Changes to a nanobody against a cyanobacterial chromosome partitioning protein

The nanobody covered a patch of helices and an adjoining loop on a chromosome partitioning protein from Cyanobacteriota, where acidic side chains lay beside leucines, isoleucines and methionines. All structures and binding effects described here were computed, and none was measured experimentally.

Target sequence: MPQQVISIMANSGGVGKTTLTVNLAYQLAKKGKSVAMFGCDPNGSLTLFCGLDDPPPEKTLDYVLRSEFKGDYPLKPVWREHIKGVDACLGGLPLTNTTQRLVLDKRGAYLLADVLEDHPLPHDVVLIDCPGTIEQLHIAALSASTGVLITLKPEDKDLDAMAKLLEWISTTRSELRLKPAPEVIGIVPNGAKNRAMHRDNLGLSGIEGVIGLPEIMKQMEIPMFPTIKDGAYIANAAAAGLPLGLYRASDPSNQVYAKIAAAIIKEMT

Starting nanobody: QVQLVESGGGLVQAEGSLRLSCLVSGDIYGVLEMGWYRQAPGKQREFVARILLGFIPQYADSVRGRFTISKDNSKKTLYLQMGSLQPEDTAVYYCRLARRYDYWGQGTQVTVSS

Modelled complex:
Amino acid sequence: MPQQVISIMANSGGVGKTTLTVNLAYQLAKKGKSVAMFGCDPNGSLTLFCGLDDPPPEKTLDYVLRSEFKGDYPLKPVWREHIKGVDACLGGLPLTNTTQRLVLDKRGAYLLADVLEDHPLPHDVVLIDCPGTIEQLHIAALSASTGVLITLKPEDKDLDAMAKLLEWISTTRSELRLKPAPEVIGIVPNGAKNRAMHRDNLGLSGIEGVIGLPEIMKQMEIPMFPTIKDGAYIANAAAAGLPLGLYRASDPSNQVYAKIAAAIIKEMT
Amino acid sequence: QVQLVESGGGLVQAEGSLRLSCLVSGDIYGVLEMGWYRQAPGKQREFVARILLGFIPQYADSVRGRFTISKDNSKKTLYLQMGSLQPEDTAVYYCRLARRYDYWGQGTQVTVSS
């Protein structure tokens, strides 16, 4: 069964990237898959959303990407009172040093890929929680990935940001000659509100000639997952350090996260 | 609020070249498609070329290899470089910009003589 290494990417801040990461990890674990989450964002919220304390700097992803790393991943179990098989390798501010090293190292773009090859993880799925906007850490994450999952708000500026991210992925895969090249496994619209702009961009207006994400994604042959509506329970779960499925199992957004998890599992068979 | 103005059409001999321009006034962020369509007398408007998401060019089979679509974001201009023109390319060429709504220009005539 091939390990899936999935980068969770956005090109706008505050679009729910880390929320998607933790909720996807929970749903994968519910389906019997082991998951490692990598906090690959210096300003990220993964530690908080997992209900964990900040690690010492030497127990982060920064250490994993150093030449001294010997395969002793600094993994922390997540939600162990509730579910088995979820671990996190946390990031945070120490990754600012990692960014500098990625620029200076001749193999900087491949550092994470090389580490995962030299020191294989036993997990079925690795989820990489990437920074909110394109930077050097995205290059390392993309090179290590088998697939990319993109999240965005259904707003005009976020469509532009997604387009730039898709172009960047296409260009970077080619320039680095990645083999196999990671594919975009899907687009996840997030934070939808009852607004005309959101309905139009999601293709829900019903007006002839209005072009939205579903039509474009179909032409690009990129799957579009169901939309996650804006909701207080998602934010409250994150603040409590819990996935939505533990915080409020009846919330309909859990079905969207479960559908994404099922799509990832299908690639393992 | 978005306006499209085509230019660059005219009369040209077969095997000649033309470059069409489409100047876009207004806000163009969030555009999903920028493209060219054409309509010959007595025929339906047909797709010619487009740029999806600002970076993916697509072409109708009848023009692939002869026409090149491009854009210049700083000038807010979409281009269609037309080469190896044939009398069958004679049409009114329309610029299209699609985001949440379709925007069309008024068209520019291209006439290819034998």

Residues are numbered sequentially along each chain, without an antibody numbering scheme. Each step altered the binder and was compared with the working design, the best one up to that point.

Step 1. With F55T/I56L, affinity was predicted to decrease. In CDR2, Phe55 had packed against target Leu166 and Glu167, and Ile56 against Met220. The variant could not be placed reliably on the target. Loss of the aromatic ring was a plausible cause, but the two changes were not separated.

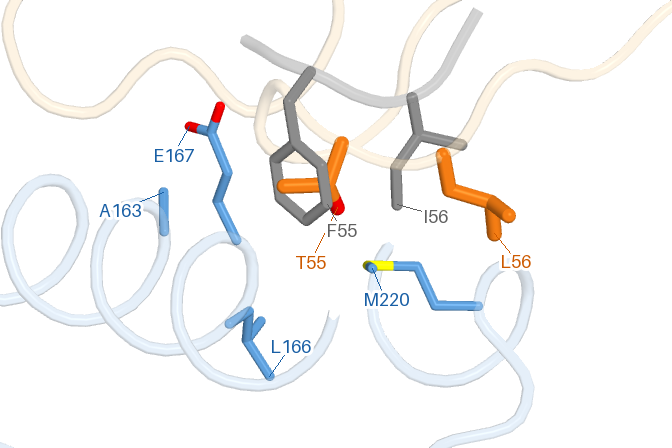
F55T/I56L near target Leu166, Glu167 and Met220, with old side chains in gray, new ones in orange and target residues in blue. Each close-up shows one of several predicted models, with close polar atoms joined by dashes; some don't hold up in repeat predictions, and the text doesn't count them.

Step 2. Against the working design, R100E was predicted to give a far poorer binder. Arg100 in CDR3 had formed a salt bridge with target Asp156 and lain against Met197, Asp200 and Asn201. No dependable binding arrangement emerged for the variant. Glutamate probably brought a repelling charge into this acidic area.

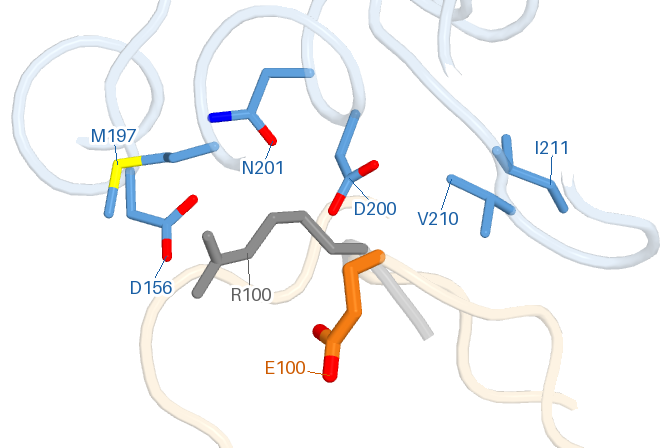
R100E with target Asp156, Met197, Asp200 and Asn201.

Step 3. Y29R/R99L kept the computed affinity about the same and was not retained. In CDR1, Tyr29 had rested on target Asp160, whereas Arg29 only grazed Asp156 and Asp160. In CDR3, Leu99 gave up the salt bridge to Asp156 and made no lasting contact. Binder Leu32 also left target Leu159. These contacts seemed dispensable, unless the changes offset each other.

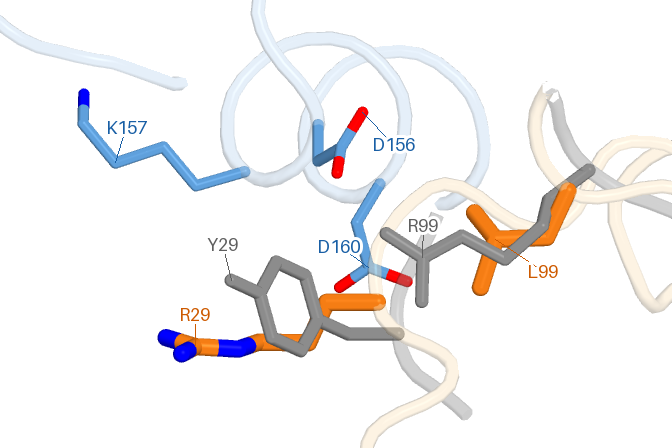
Y29R/R99L with target Asp156, Lys157 and Asp160.

Step 4. With L32V, affinity was expected to fall. Leu32 in CDR1 had packed against target Leu159, Ile211, Gly212 and Ile216, while the variant's position on the target was uncertain. Valine, shorter and branched next to the backbone, probably fitted this hydrophobic site less well.

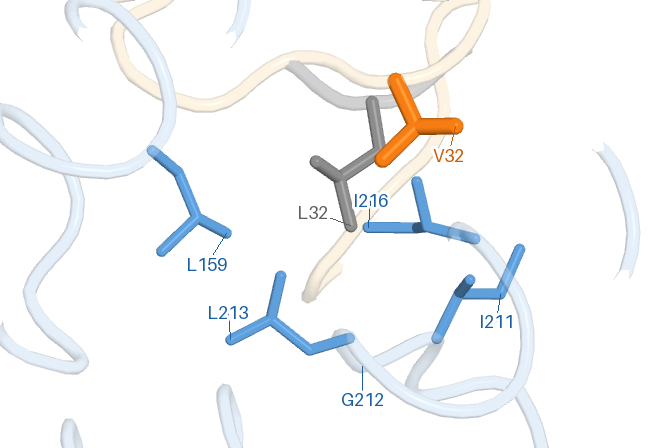
L32V with target Leu159, Ile211, Gly212 and Ile216.

Step 5. Y29S/I56F was predicted to make a far better binder and became the working design. Ser29 only brushed target Asp156 and Asp160, and Leu32 lost contact with Leu159. Phe56 took over the packing on Met220, which binder Phe55 now joined. Aromatic rings pack well against methionine, which may have helped, although neither change was tested alone.

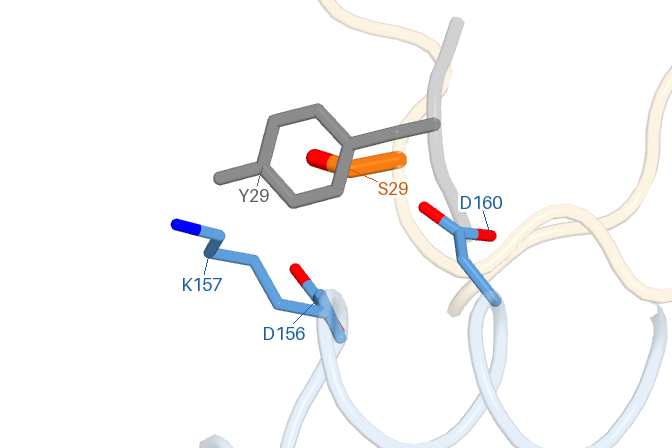
Y29S with target Asp156, Lys157 and Asp160.

Step 6. S29Y/R100Y sharply lowered the predicted affinity. Ser29 had made little contact, but Arg100 in the working design formed salt bridges with both target Asp156 and Asp200. Tyrosine could supply neither, a possible reason for the loss. The variant's placement was too doubtful to show new contacts.

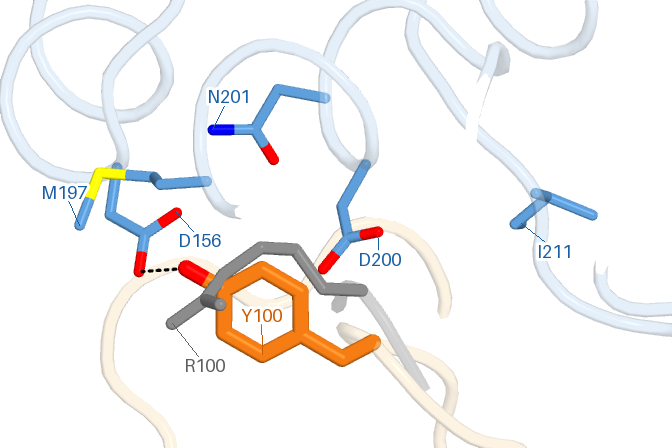
R100Y with target Asp156, Met197, Asp200 and Asn201.

Step 7. With R99S/R100S, affinity was expected to stay about level, and the working design stood. Both arginines' salt bridges disappeared. Instead, Ser99 made a backbone-to-backbone hydrogen bond with target Ile211, and Ser100 rested on Asp200. Binder Arg96 hydrogen-bonded to the backbone of target Gly209, Asp102 packed on that glycine, and Leu53 reached target Met162. These new contacts may have compensated.

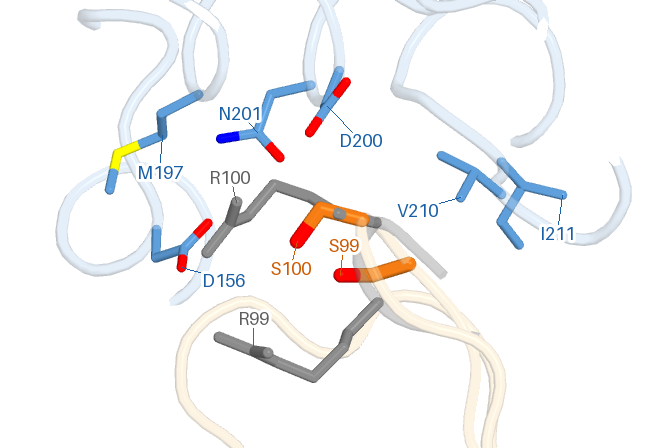
R99S/R100S with target Asp156, Asp200, Val210 and Ile211.

Step 8. Relative to the working design, S29Y/Q58E was predicted to bind more weakly. Tyr29 settled on target Lys157, while Glu58 in CDR2, like the glutamine before it, scarcely met Gln219. Binder Phe55 moved from target Leu166 and Met220 to Ala163 and Lys164, and Phe56 gained Leu166. This shift may have been costly, but could not be assigned to either change.

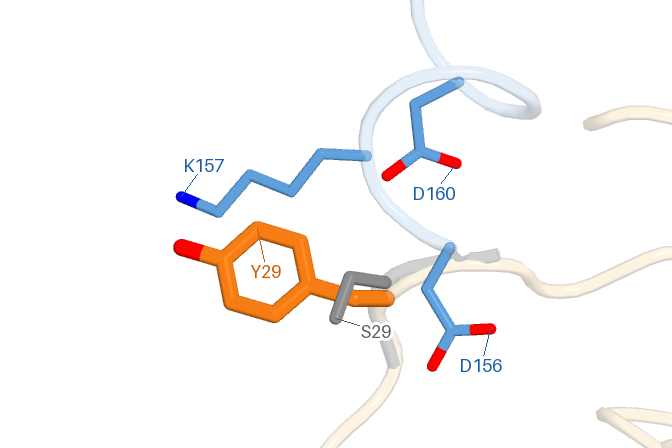
S29Y with target Asp156, Lys157 and Asp160.

Step 9. R100S alone greatly reduced the computed affinity. The salt bridges and packing of Arg100 gave way to glancing contacts with target Asp156, Asp200, Asn201 and Val210. Step 7 had differed only by also carrying R99S, so serine at position 100 was apparently tolerated when its neighbour changed too, perhaps because CDR3 could then sit differently.

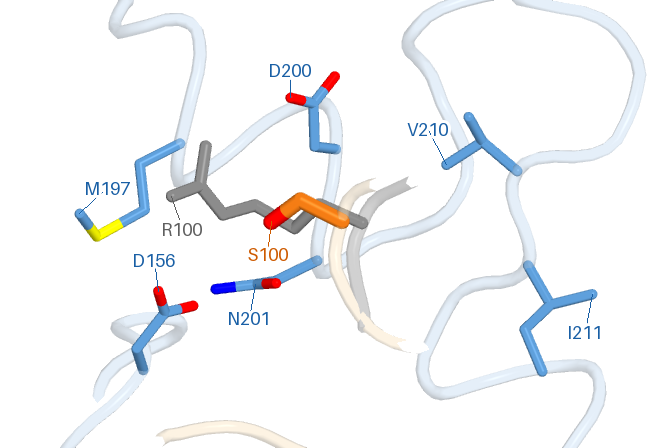
R100S with target Asp156, Asp200, Asn201 and Val210.

Step 10. With Q58S/R100S, affinity was predicted to drop steeply. Ser58 lost the faint contact with target Gln219, and Ser100 made no salt bridge, merely skimming Asp200, Asn201 and Gly209 to Ile211. Phe55 and Phe56 shifted as in step 8, and binder Leu52 left target Ile216. Since R100S alone had caused a large loss, the effect of Q58S was unclear.

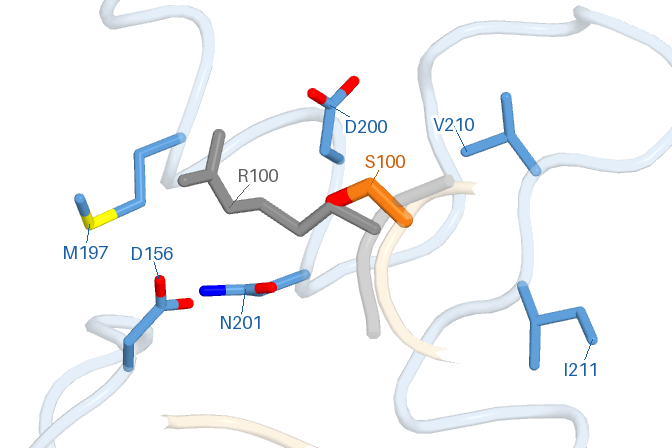
R100S with target Asp200, Asn201, Val210 and Ile211.

Step 11. V31L/L32I was predicted to leave a much poorer binder. Leu31 in CDR1, like valine, hardly reached target Asp160. Ile32 kept Ile211 and Ile216 but lost Gly212. Elsewhere the binder gave up the contacts of Leu52 with Ile216, Arg99 with Asp156 and Arg100 with Asn201, while Arg50 met Gln219 and Arg100 gained a backbone hydrogen bond with Ile211. As in step 4, branching near the backbone may have suited position 32 badly, though V31L could have contributed.

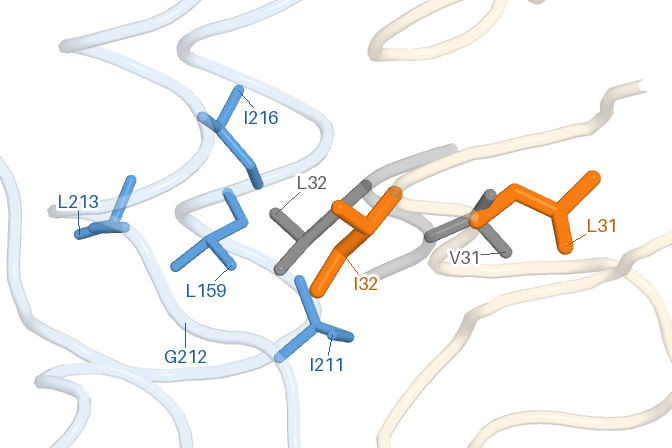
V31L/L32I with target Ile211, Gly212 and Ile216.

Step 12. L53F lowered the modelled affinity. Leu53 in CDR2 had packed on target Ile216 and Met220. Phe53 kept both and added Met162, Ala163, Leu166, Leu213 and Met217, while binder Arg100 lost Asn201. The broader contact did not explain the result, although the ring may have crowded the site.

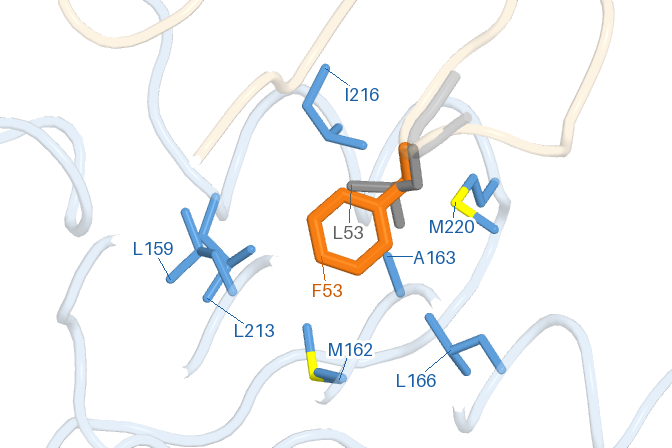
L53F with target Met162, Ala163, Leu166, Leu213, Ile216 and Met220.

Step 13. With G30K, affinity was expected to decline. The backbone of Gly30 in CDR1 had hydrogen-bonded to target Asp156 and Asp160, whereas Lys30 only lay against Asp160, without a salt bridge. Binder Phe55 lost Met220 and Arg100 lost Asn201, though Arg50 gained Gln219. Glycine probably allowed a close backbone approach that lysine could not.

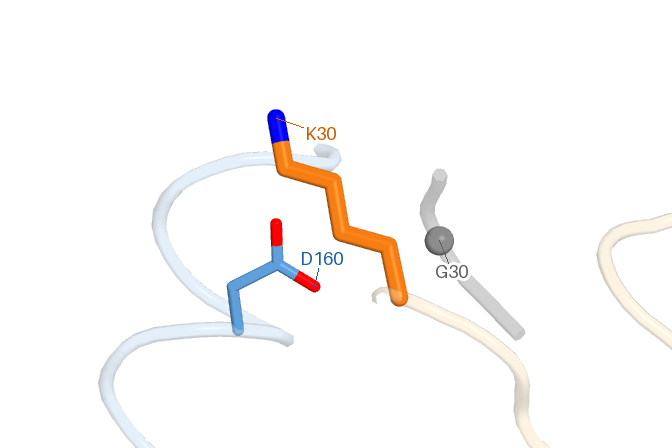
G30K with target Asp160, the old binder superimposed on the new pose.

Step 14. Y101G was predicted to give a better binder and became the working design. Tyr101 in CDR3 had by then only grazed target Asp200, and Gly101 only grazed Val210. Binder Arg100, however, added packing on Asp156. Removing a little-used ring may have let the loop seat this arginine more closely.

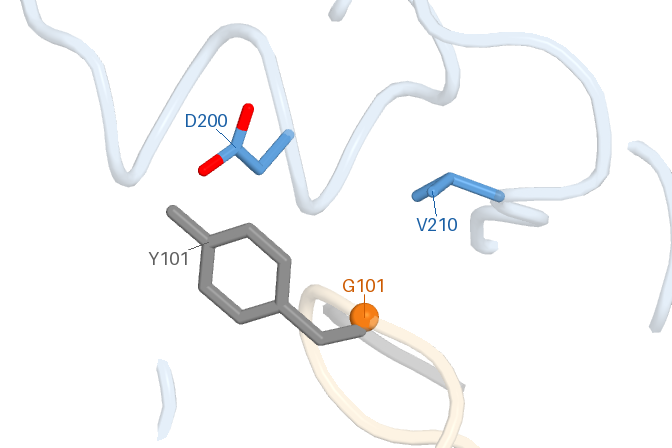
Y101G with target Asp200 and Val210.

Step 15. R100Y strongly reduced the predicted affinity. Arg100 had bridged target Asp156 and Asp200 and packed against both, as well as Met197 and Asn201. The variant again had no trustworthy placement, suggesting that a rigid, neutral ring was a poor substitute here.

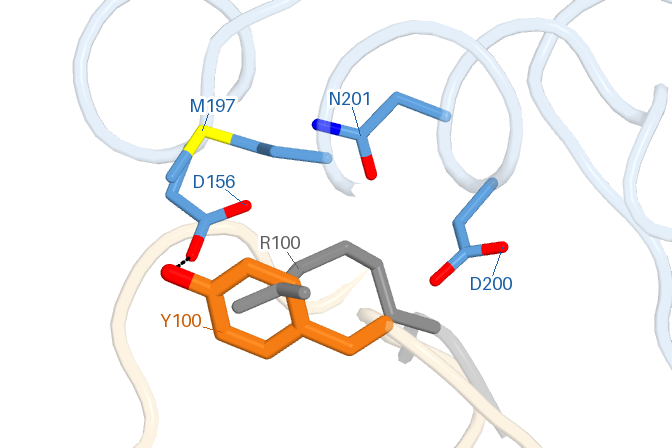
R100Y with target Asp156, Met197, Asp200 and Asn201.

The best design overall was that of step 14, carrying Y29S/I56F/Y101G. It was predicted to bind far better than the starting nanobody, and its interface was modelled with confidence.

Final nanobody: QVQLVESGGGLVQAEGSLRLSCLVSGDISGVLEMGWYRQAPGKQREFVARILLGFFPQYADSVRGRFTISKDNSKKTLYLQMGSLQPEDTAVYYCRLARRGDYWGQGTQVTVSS

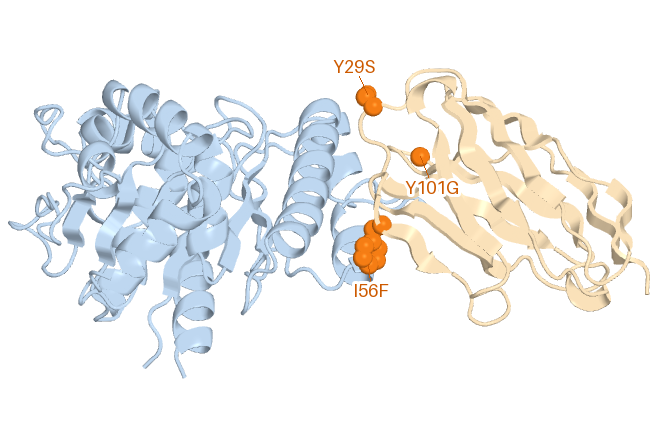
The final complex, with the target in pale blue, the binder in pale orange and side chains that differ from the start as orange spheres.

On the target's hydrophobic surface, the predictions favored well-fitted nonpolar side chains: binder Leu32 on Ile211, Gly212 and Ile216, Leu52 and Leu53 on Ile216 and Met220, and Phe55 and Phe56 around Met220, with Phe55 also covering Leu166. Binder Ala98 on target Ile211, and hydrogen bonds from Arg50 and Gln58 to Gln219, completed this side of the final interface.

On the acidic surface, they favored binder Arg100 bridging target Asp156 and Asp200, and Gly30 offering its backbone to Asp160. Arg99 also paired with Asp156 but appeared more replaceable. Small residues were preferred at position 101 and, in combination with Phe56, at position 29.

The predictions argued against valine and probably isoleucine at binder position 32, phenylalanine at 53, lysine at 30, and glutamate or tyrosine at 100. Serine at 100 was tolerated only alongside Ser99. Fit appeared to matter more than added bulk or a broader spread of contacts.